Side-chain changes in a nanobody modelled against a clostridial GH25 lysozyme

The starting design is a 121-residue nanobody with no well-defined position on its target, a GH25 family lysozyme from Clostridium. All structures here are computed, and every effect comes from comparing predictions rather than from measurement.

Target sequence: MRGIDISMHNGNINFDSVKNAGYDVVIIKATEGVQYVDPFLGQHYNGAKAAGLNIGFYHFMSEKTDPSQQAVDFWNSIKDKQFNVMPCLDIETNSWGRSSNQITDRCLEFLNKFKALSGLSCM

Starting design: DVQLQESGGGSVQAGGSLTLSCTASGLDVSYTILGWYRQAPGKERELIATILPNGNTAYKDSVQGRFIITRDNTGDNTKSTVTLQMNRLKPEDTAVYYCNTYDEREEERTWGQGTRVTVSS

Predicted starting complex, target first:
Amino acid sequence: MRGIDISMHNGNINFDSVKNAGYDVVIIKATEGVQYVDPFLGQHYNGAKAAGLNIGFYHFMSEKTDPSQQAVDFWNSIKDKQFNVMPCLDIETNSWGRSSNQITDRCLEFLNKFKALSGLSCM
Amino acid sequence: DVQLQESGGGSVQAGGSLTLSCTASGLDVSYTILGWYRQAPGKERELIATILPNGNTAYKDSVQGRFIITRDNTGDNTKSTVTLQMNRLKPEDTAVYYCNTYDEREEERTWGQGTRVTVSS
Repeated sequence: MRGIDISMHNGNINFDSVKNAGYDVVIIKATEGVQYVDPFLGQHYNGAKAAGLNIGFYHFMSEKTDPSQQAVDFWNSIKDKQFNVMPCLDIETNSWGRSSNQITDRCLEFLNKFKALSGLSCM
Repeated sequence: DVQLQESGGGSVQAGGSLTLSCTASGLDVSYTILGWYRQAPGKERELIATILPNGNTAYKDSVQGRFIITRDNTGDNTKSTVTLQMNRLKPEDTAVYYCNTYDEREEERTWGQGTRVTVSS
């Protein structure tokens, strides 16, 4: 199965073209940090669903805000949507200069909270 | 700190055009996403157009093909002018329009004070 990750950064997307290019899965950005839903989440979800693609969601980890609250916001944004791909945590930055242990602790806090809320694993 | 100054709002008949402008200073243009949001009466504020540091743009379906966002960064990398050209305006475009900056590195967001656009039928 071939997948692509998408967010506001991908601009406007033609999901039939994505499927015709051989992708089976889209991983849609849902949230970032706290109190921020990707402005294109709904538009991307509806388009991907209409095209019959397999759907997953991801959260972009904020270095600034509480990992447990980030997990709450992520689950709340996806819990009423249909998806069939394991939810993902995206960690791409370290502008705050944290150690590997500090980053791991923040990731574990997020993952544990997400599982407590949803009963699902996140990768 | 980022300072924003918006201009260009006003009243126009349906089918007309307006250009909004936002001058931003005190930012790092390499990490800053610029965007236009709007808030119609009784509605939540919504992103309608955005332009990334690399120049990529995204538009809500309701404005795609009618609105054009552009940015002009100054040579010192601390200032940018973001423009929203609004064509073929409809009464449903009536709203307060807000310029927004988001610094992806600092995770800091700044809002303009808003400029009113009224489109009469």

Residues are numbered sequentially along each chain, not by an antibody scheme. Each mutant is built on and compared with the template, the best design up to that point.

The first mutant combines Y59F in CDR2 with Y102D/R105K/E107Y in CDR3, none of whose original residues has a known partner. If these mutations are introduced, binding is predicted to weaken. The mutant also lacks a settled placement, so contacts offer no explanation, and the starting design remains the template.

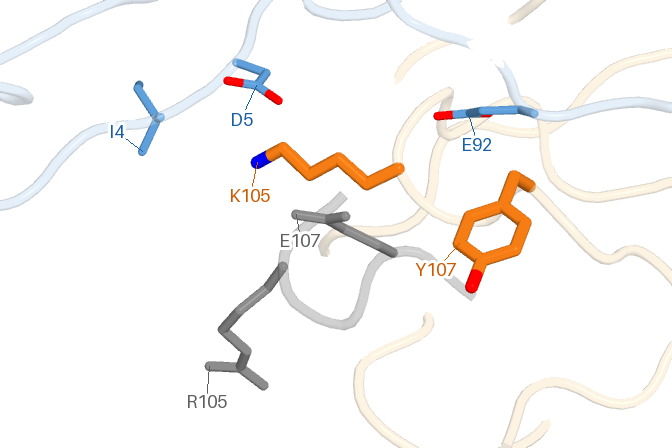
E107Y and R105K near target Ile4, Asp5 and Glu92, with the old binder laid onto the new pose (old side chains gray, new ones orange, target residues blue). Each close-up shows one of several predicted models, with close polar atoms joined by dashes; the text counts only contacts that most of the models share.

T57Y/Y102K puts an aromatic ring in CDR2 and a positive charge in CDR3, again replacing residues without defined contacts. Carrying this pair, the binder is expected to bind worse than the template. Its position stays uncertain, leaving the cause unknown, and the pair is dropped.

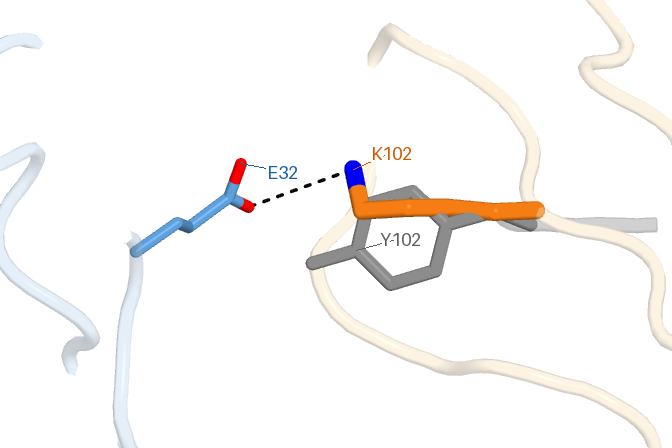
Y102K beside target Glu32.

A58P/R109Q replaces an alanine in CDR2 and an arginine in CDR3, neither with an assigned partner. In the prediction, this mutant looks like a far better binder than the template. It adopts a definite pose, with Pro58 against target Gly11 and Phe40, and Gln109 against target Tyr36. Proline may stiffen the loop while offering a nonpolar surface to the phenylalanine, although the two mutations cannot be credited separately. This mutant becomes the template.

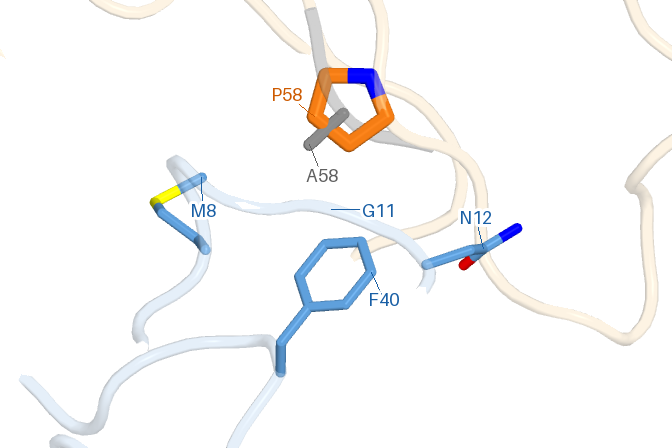
A58P with target Met8, Gly11, Asn12 and Phe40.

P53L/E104G alters CDR2 Pro53, which has no lasting target contact, and CDR3 Glu104, which hydrogen-bonds to target His9. Against the target, this form is predicted to perform far worse than the template. The defined pose disappears. Removing a proline and adding a glycine could loosen both loops, but the responsible change is not isolated, and neither is kept.

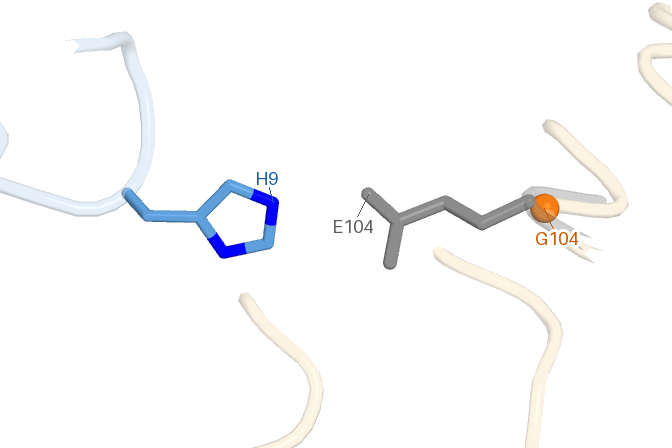
E104G near target His9, with the mutant laid onto the template's pose.

I33L shifts the branch point of a CDR1 side chain that rests on target Met8. Of the two, the template and the I33L mutant, neither is clearly the better predicted binder. Leu33 also lies against Met8, suggesting that this contact needs an aliphatic surface more than an exact shape. The template keeps Ile33.

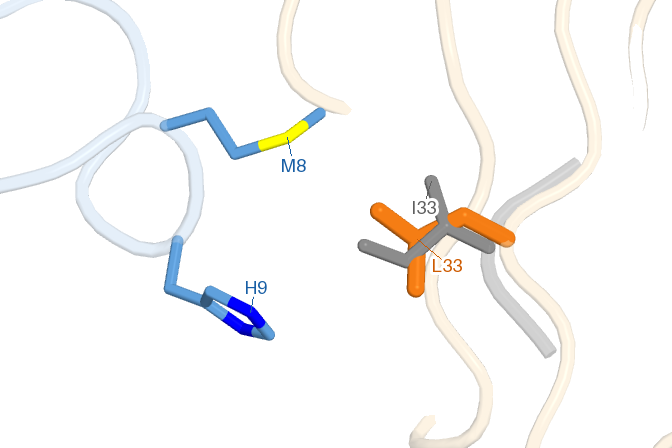
I33L with target Met8 and His9.

L52F makes an aromatic residue of the CDR2 leucine lying against target His9. The mutation is predicted to leave the binder far less able to bind. No reliable placement remains, possibly because the larger, rigid ring cannot fit where leucine does. Leu52 stays.

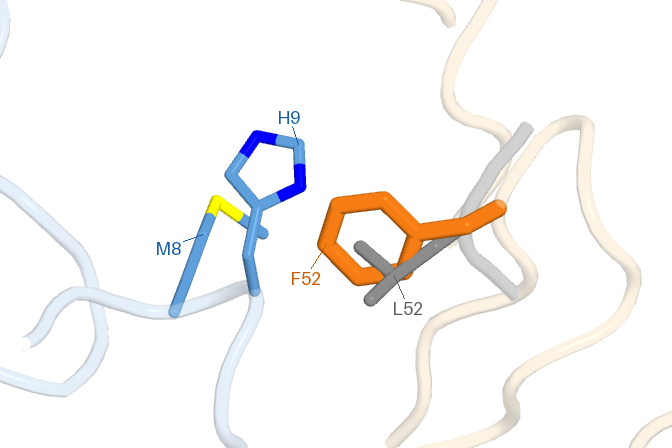
L52F with target Met8 and His9.

Y102N shortens the CDR3 tyrosine that hydrogen-bonds to target Glu32 and presses against both Glu32 and Tyr36. If it is introduced, predicted binding weakens sharply. The binder no longer settles on the site. Asparagine can form hydrogen bonds, but probably lacks the reach and broad face of tyrosine, which is retained.

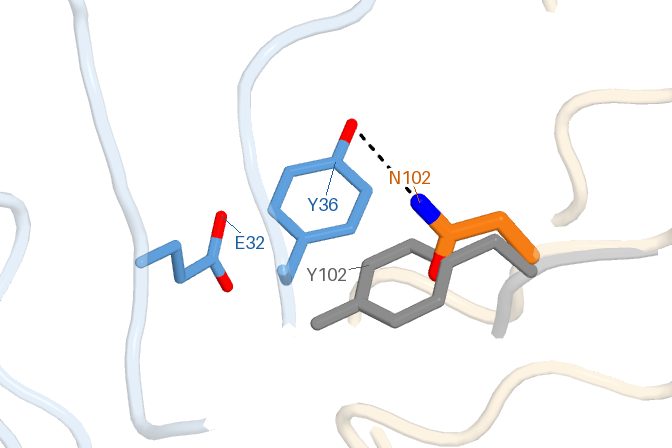
Y102N with target Glu32 and Tyr36.

L52Q puts a polar amide in place of the leucine touching target His9. Carrying L52Q, the binder is expected to bind much worse than the template. Its placement becomes uncertain, and the mutation is discarded. Since glutamine is close to leucine in size, the position appears to need nonpolar character as well as a good fit.

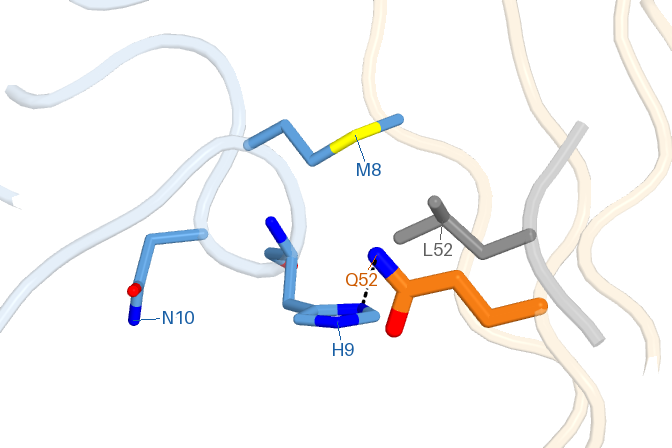
L52Q with target Met8, His9 and Asn10.

P53D/P58T/E104R/Q109R changes the noncontacting Pro53 together with Pro58, Glu104 and Gln109, which respectively meet target Gly11 and Phe40, His9, and Tyr36. This mutant looks like a far worse binder in the prediction. It has no stable pose and is set aside. It undoes both mutations that first accompanied a defined interface, a plausible cause, though the other two changes could also contribute.

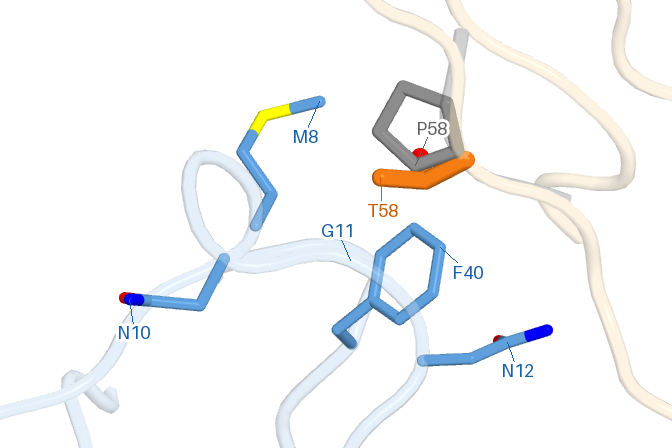
P58T with target Met8, Asn10, Gly11, Asn12 and Phe40, the mutant laid onto the template's pose.

I33V/P53I/P58V/Y102F trims the isoleucine on target Met8, replaces the free Pro53 and the Pro58 on target Gly11 and Phe40, and removes the hydroxyl from Tyr102, the partner of target Glu32 and Tyr36. Against the target, this form is computed to perform far worse than the template. The pose is lost. Phenylalanine cannot supply the side-chain hydrogen bond to Glu32, and the missing prolines may relax CDR2, but these effects cannot be separated. The template is unchanged.

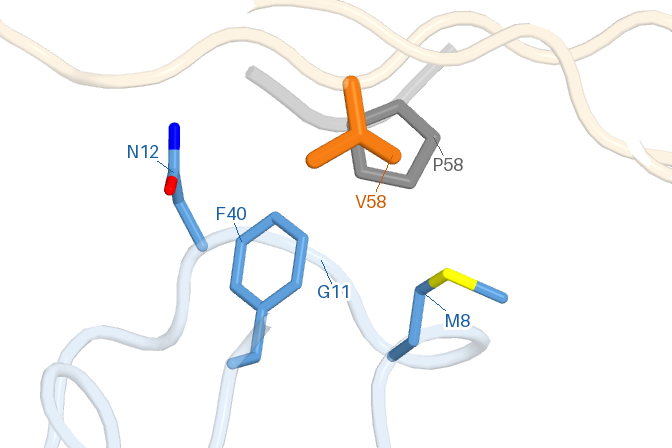
P58V with target Met8, Gly11, Asn12 and Phe40.

L52E/Y59F places a charge on the residue touching target His9 and removes the hydroxyl from Tyr59, whose backbone hydrogen-bonds to target Asn12. Between the template and this mutant, the better predicted binder is the template, by a wide margin. The mutant finds no definite position and is not kept. Phenylalanine could preserve a backbone bond, so suspicion falls on Glu52, in keeping with L52Q, though it is not tested alone.

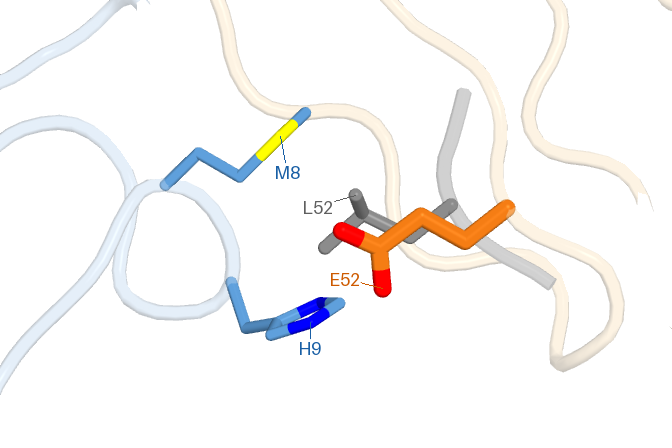
L52E with target Met8 and His9.

Y102M substitutes a flexible, nonpolar chain for the tyrosine contacting target Glu32 and Tyr36. This is expected to leave the binder much less able to bind. No dependable pose survives, and Tyr102 stays. Taken with Y102N, the result suggests that neither polarity nor hydrophobic bulk alone replaces a ring bearing a hydroxyl.

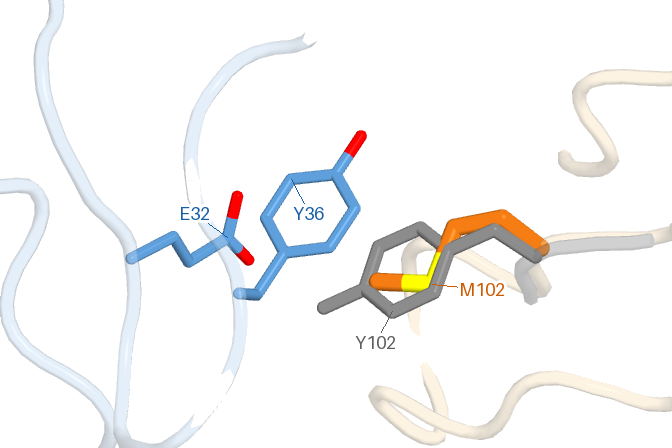
Y102M with target Glu32 and Tyr36.

E104T exchanges the glutamate bonded to target His9 for a short, neutral residue. If it is introduced, binding is predicted to stay about the same. Thr104 only grazes target Glu32. Elsewhere, binder Asp61 gains a hydrogen bond to target Asn12, while binder Glu107 loses its packing against target Ser62. The His9 bond thus seems dispensable, and its loss alone is unlikely to explain P53L/E104G. The template retains Glu104.

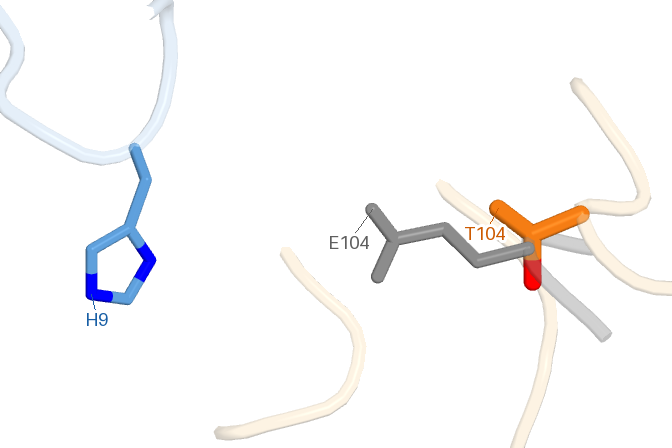
E104T near target His9.

T50I replaces a CDR2 threonine touching target Met8 with a larger residue that is also branched but has no hydroxyl. Carrying T50I, the binder is predicted to bind far better than the template. Ile50 reaches both Met8 and Phe40, probably filling out a hydrophobic patch on the target. Binder Tyr59 gains a backbone hydrogen bond to target Gln43. The improvement comes although binder Lys60 and Gln64 lose hydrogen bonds to the target's Pro39 backbone and Asn12, respectively, and binder Glu104 approaches the like-charged target Glu32. This mutant becomes the template.

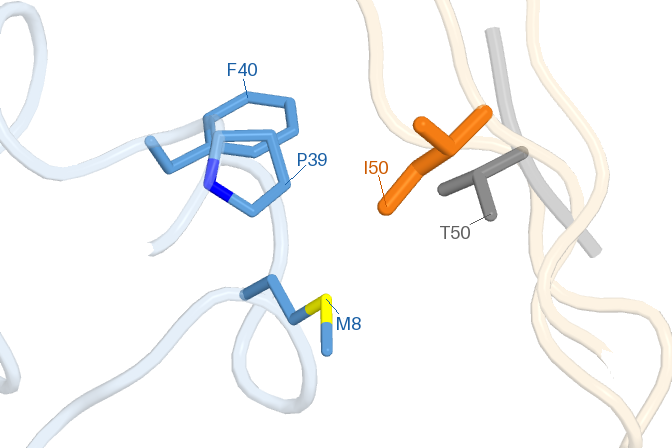
T50I with target Met8, Pro39 and Phe40.

T57I makes the same substitution at CDR2 Thr57, which has no persistent target contact. In the prediction, this mutant looks like a worse binder than the template. Ile57 finds no steady partner either, while binder Tyr59 loses its backbone bond to target Gln43 and binder Asp61 no longer lies against that residue. The effect appears indirect, perhaps a small shift of the loop, and the template stands.

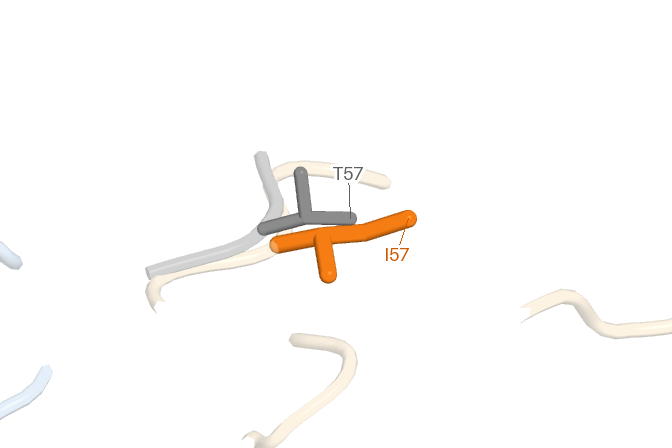
T57I, with no target residue close enough to be drawn.

D28T/I33V/L52V/T57I changes the noncontacting Asp28 in CDR1 and Thr57 in CDR2, and shortens Ile33, on target Met8, and Leu52, which in this template touches target Met8 and His9. Against the target, this form is predicted to perform better than the template. Val33 keeps Met8, Val52 keeps only His9, Thr28 remains without a partner and Ile57 brushes target Asn12. Binder Asn54 and Asn56 now hydrogen-bond to the backbone of His9, and Asn56 also rests on target Gly11. Smaller side chains may let CDR2 settle closer, though no single mutation can be credited. Since T57I alone is unfavorable, its effect either depends on context or is outweighed. All four mutations are kept.

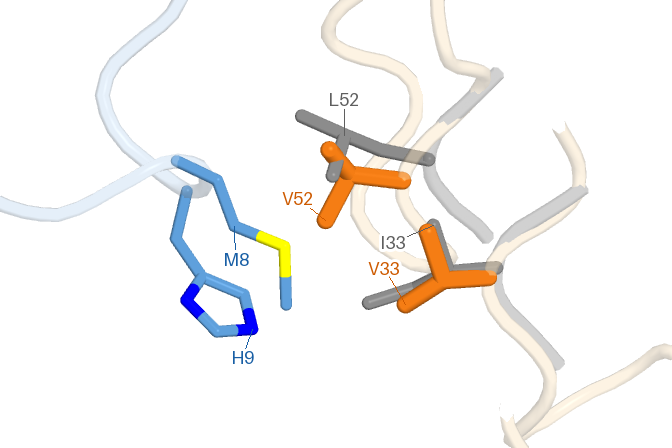
L52V and I33V with target Met8 and His9.

This last mutant, D28T/I33V/T50I/L52V/T57I/A58P/R109Q relative to the start, is the best design overall. It has a well-defined modelled interface and is predicted to bind far better than the starting nanobody.

Final design: DVQLQESGGGSVQAGGSLTLSCTASGLTVSYTVLGWYRQAPGKERELIAIIVPNGNIPYKDSVQGRFIITRDNTGDNTKSTVTLQMNRLKPEDTAVYYCNTYDEREEEQTWGQGTRVTVSS

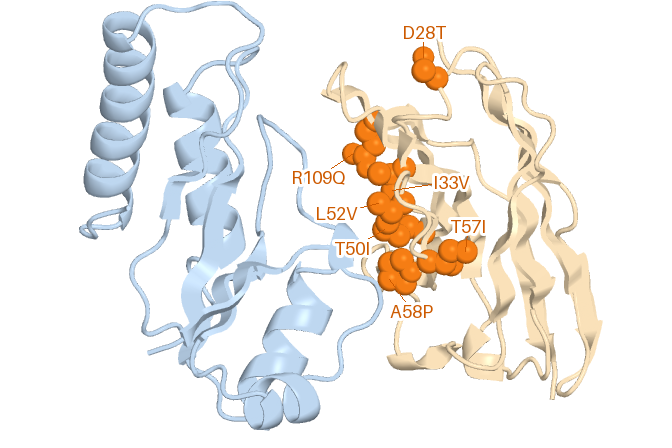
The whole final complex, with the target pale blue, the binder pale orange and side chains that differ from the start as orange spheres.

The predictions favor a binder that covers target Met8, His9, Gly11, Pro39 and Phe40 with compact nonpolar side chains. Binder Ile50 has the clearest individual support, accompanied by Pro58, framework Leu47 and aliphatic residues at 33 and 52. Hydrogen bonds border this patch, from binder Asn54 and Asn56 to the target's His9 backbone, from the binder's Tyr59 backbone to target Asn12 and Gln43, and from framework Asp61 to Gln43.

In CDR3, the predictions favor Tyr102 against target Glu32 and Tyr36, with Gln109 also on Tyr36. The binder's Glu106 backbone and Glu107 add bonds to target Lys64 and Ser62, respectively, although their importance is untested, and position 104 tolerates threonine. The changes to avoid are an aromatic, polar or charged residue at 52, replacement of Tyr102, and isoleucine at 57 on its own. Pro53 and Pro58 are also best left in place, with the caveat that they are only ever removed alongside other mutations.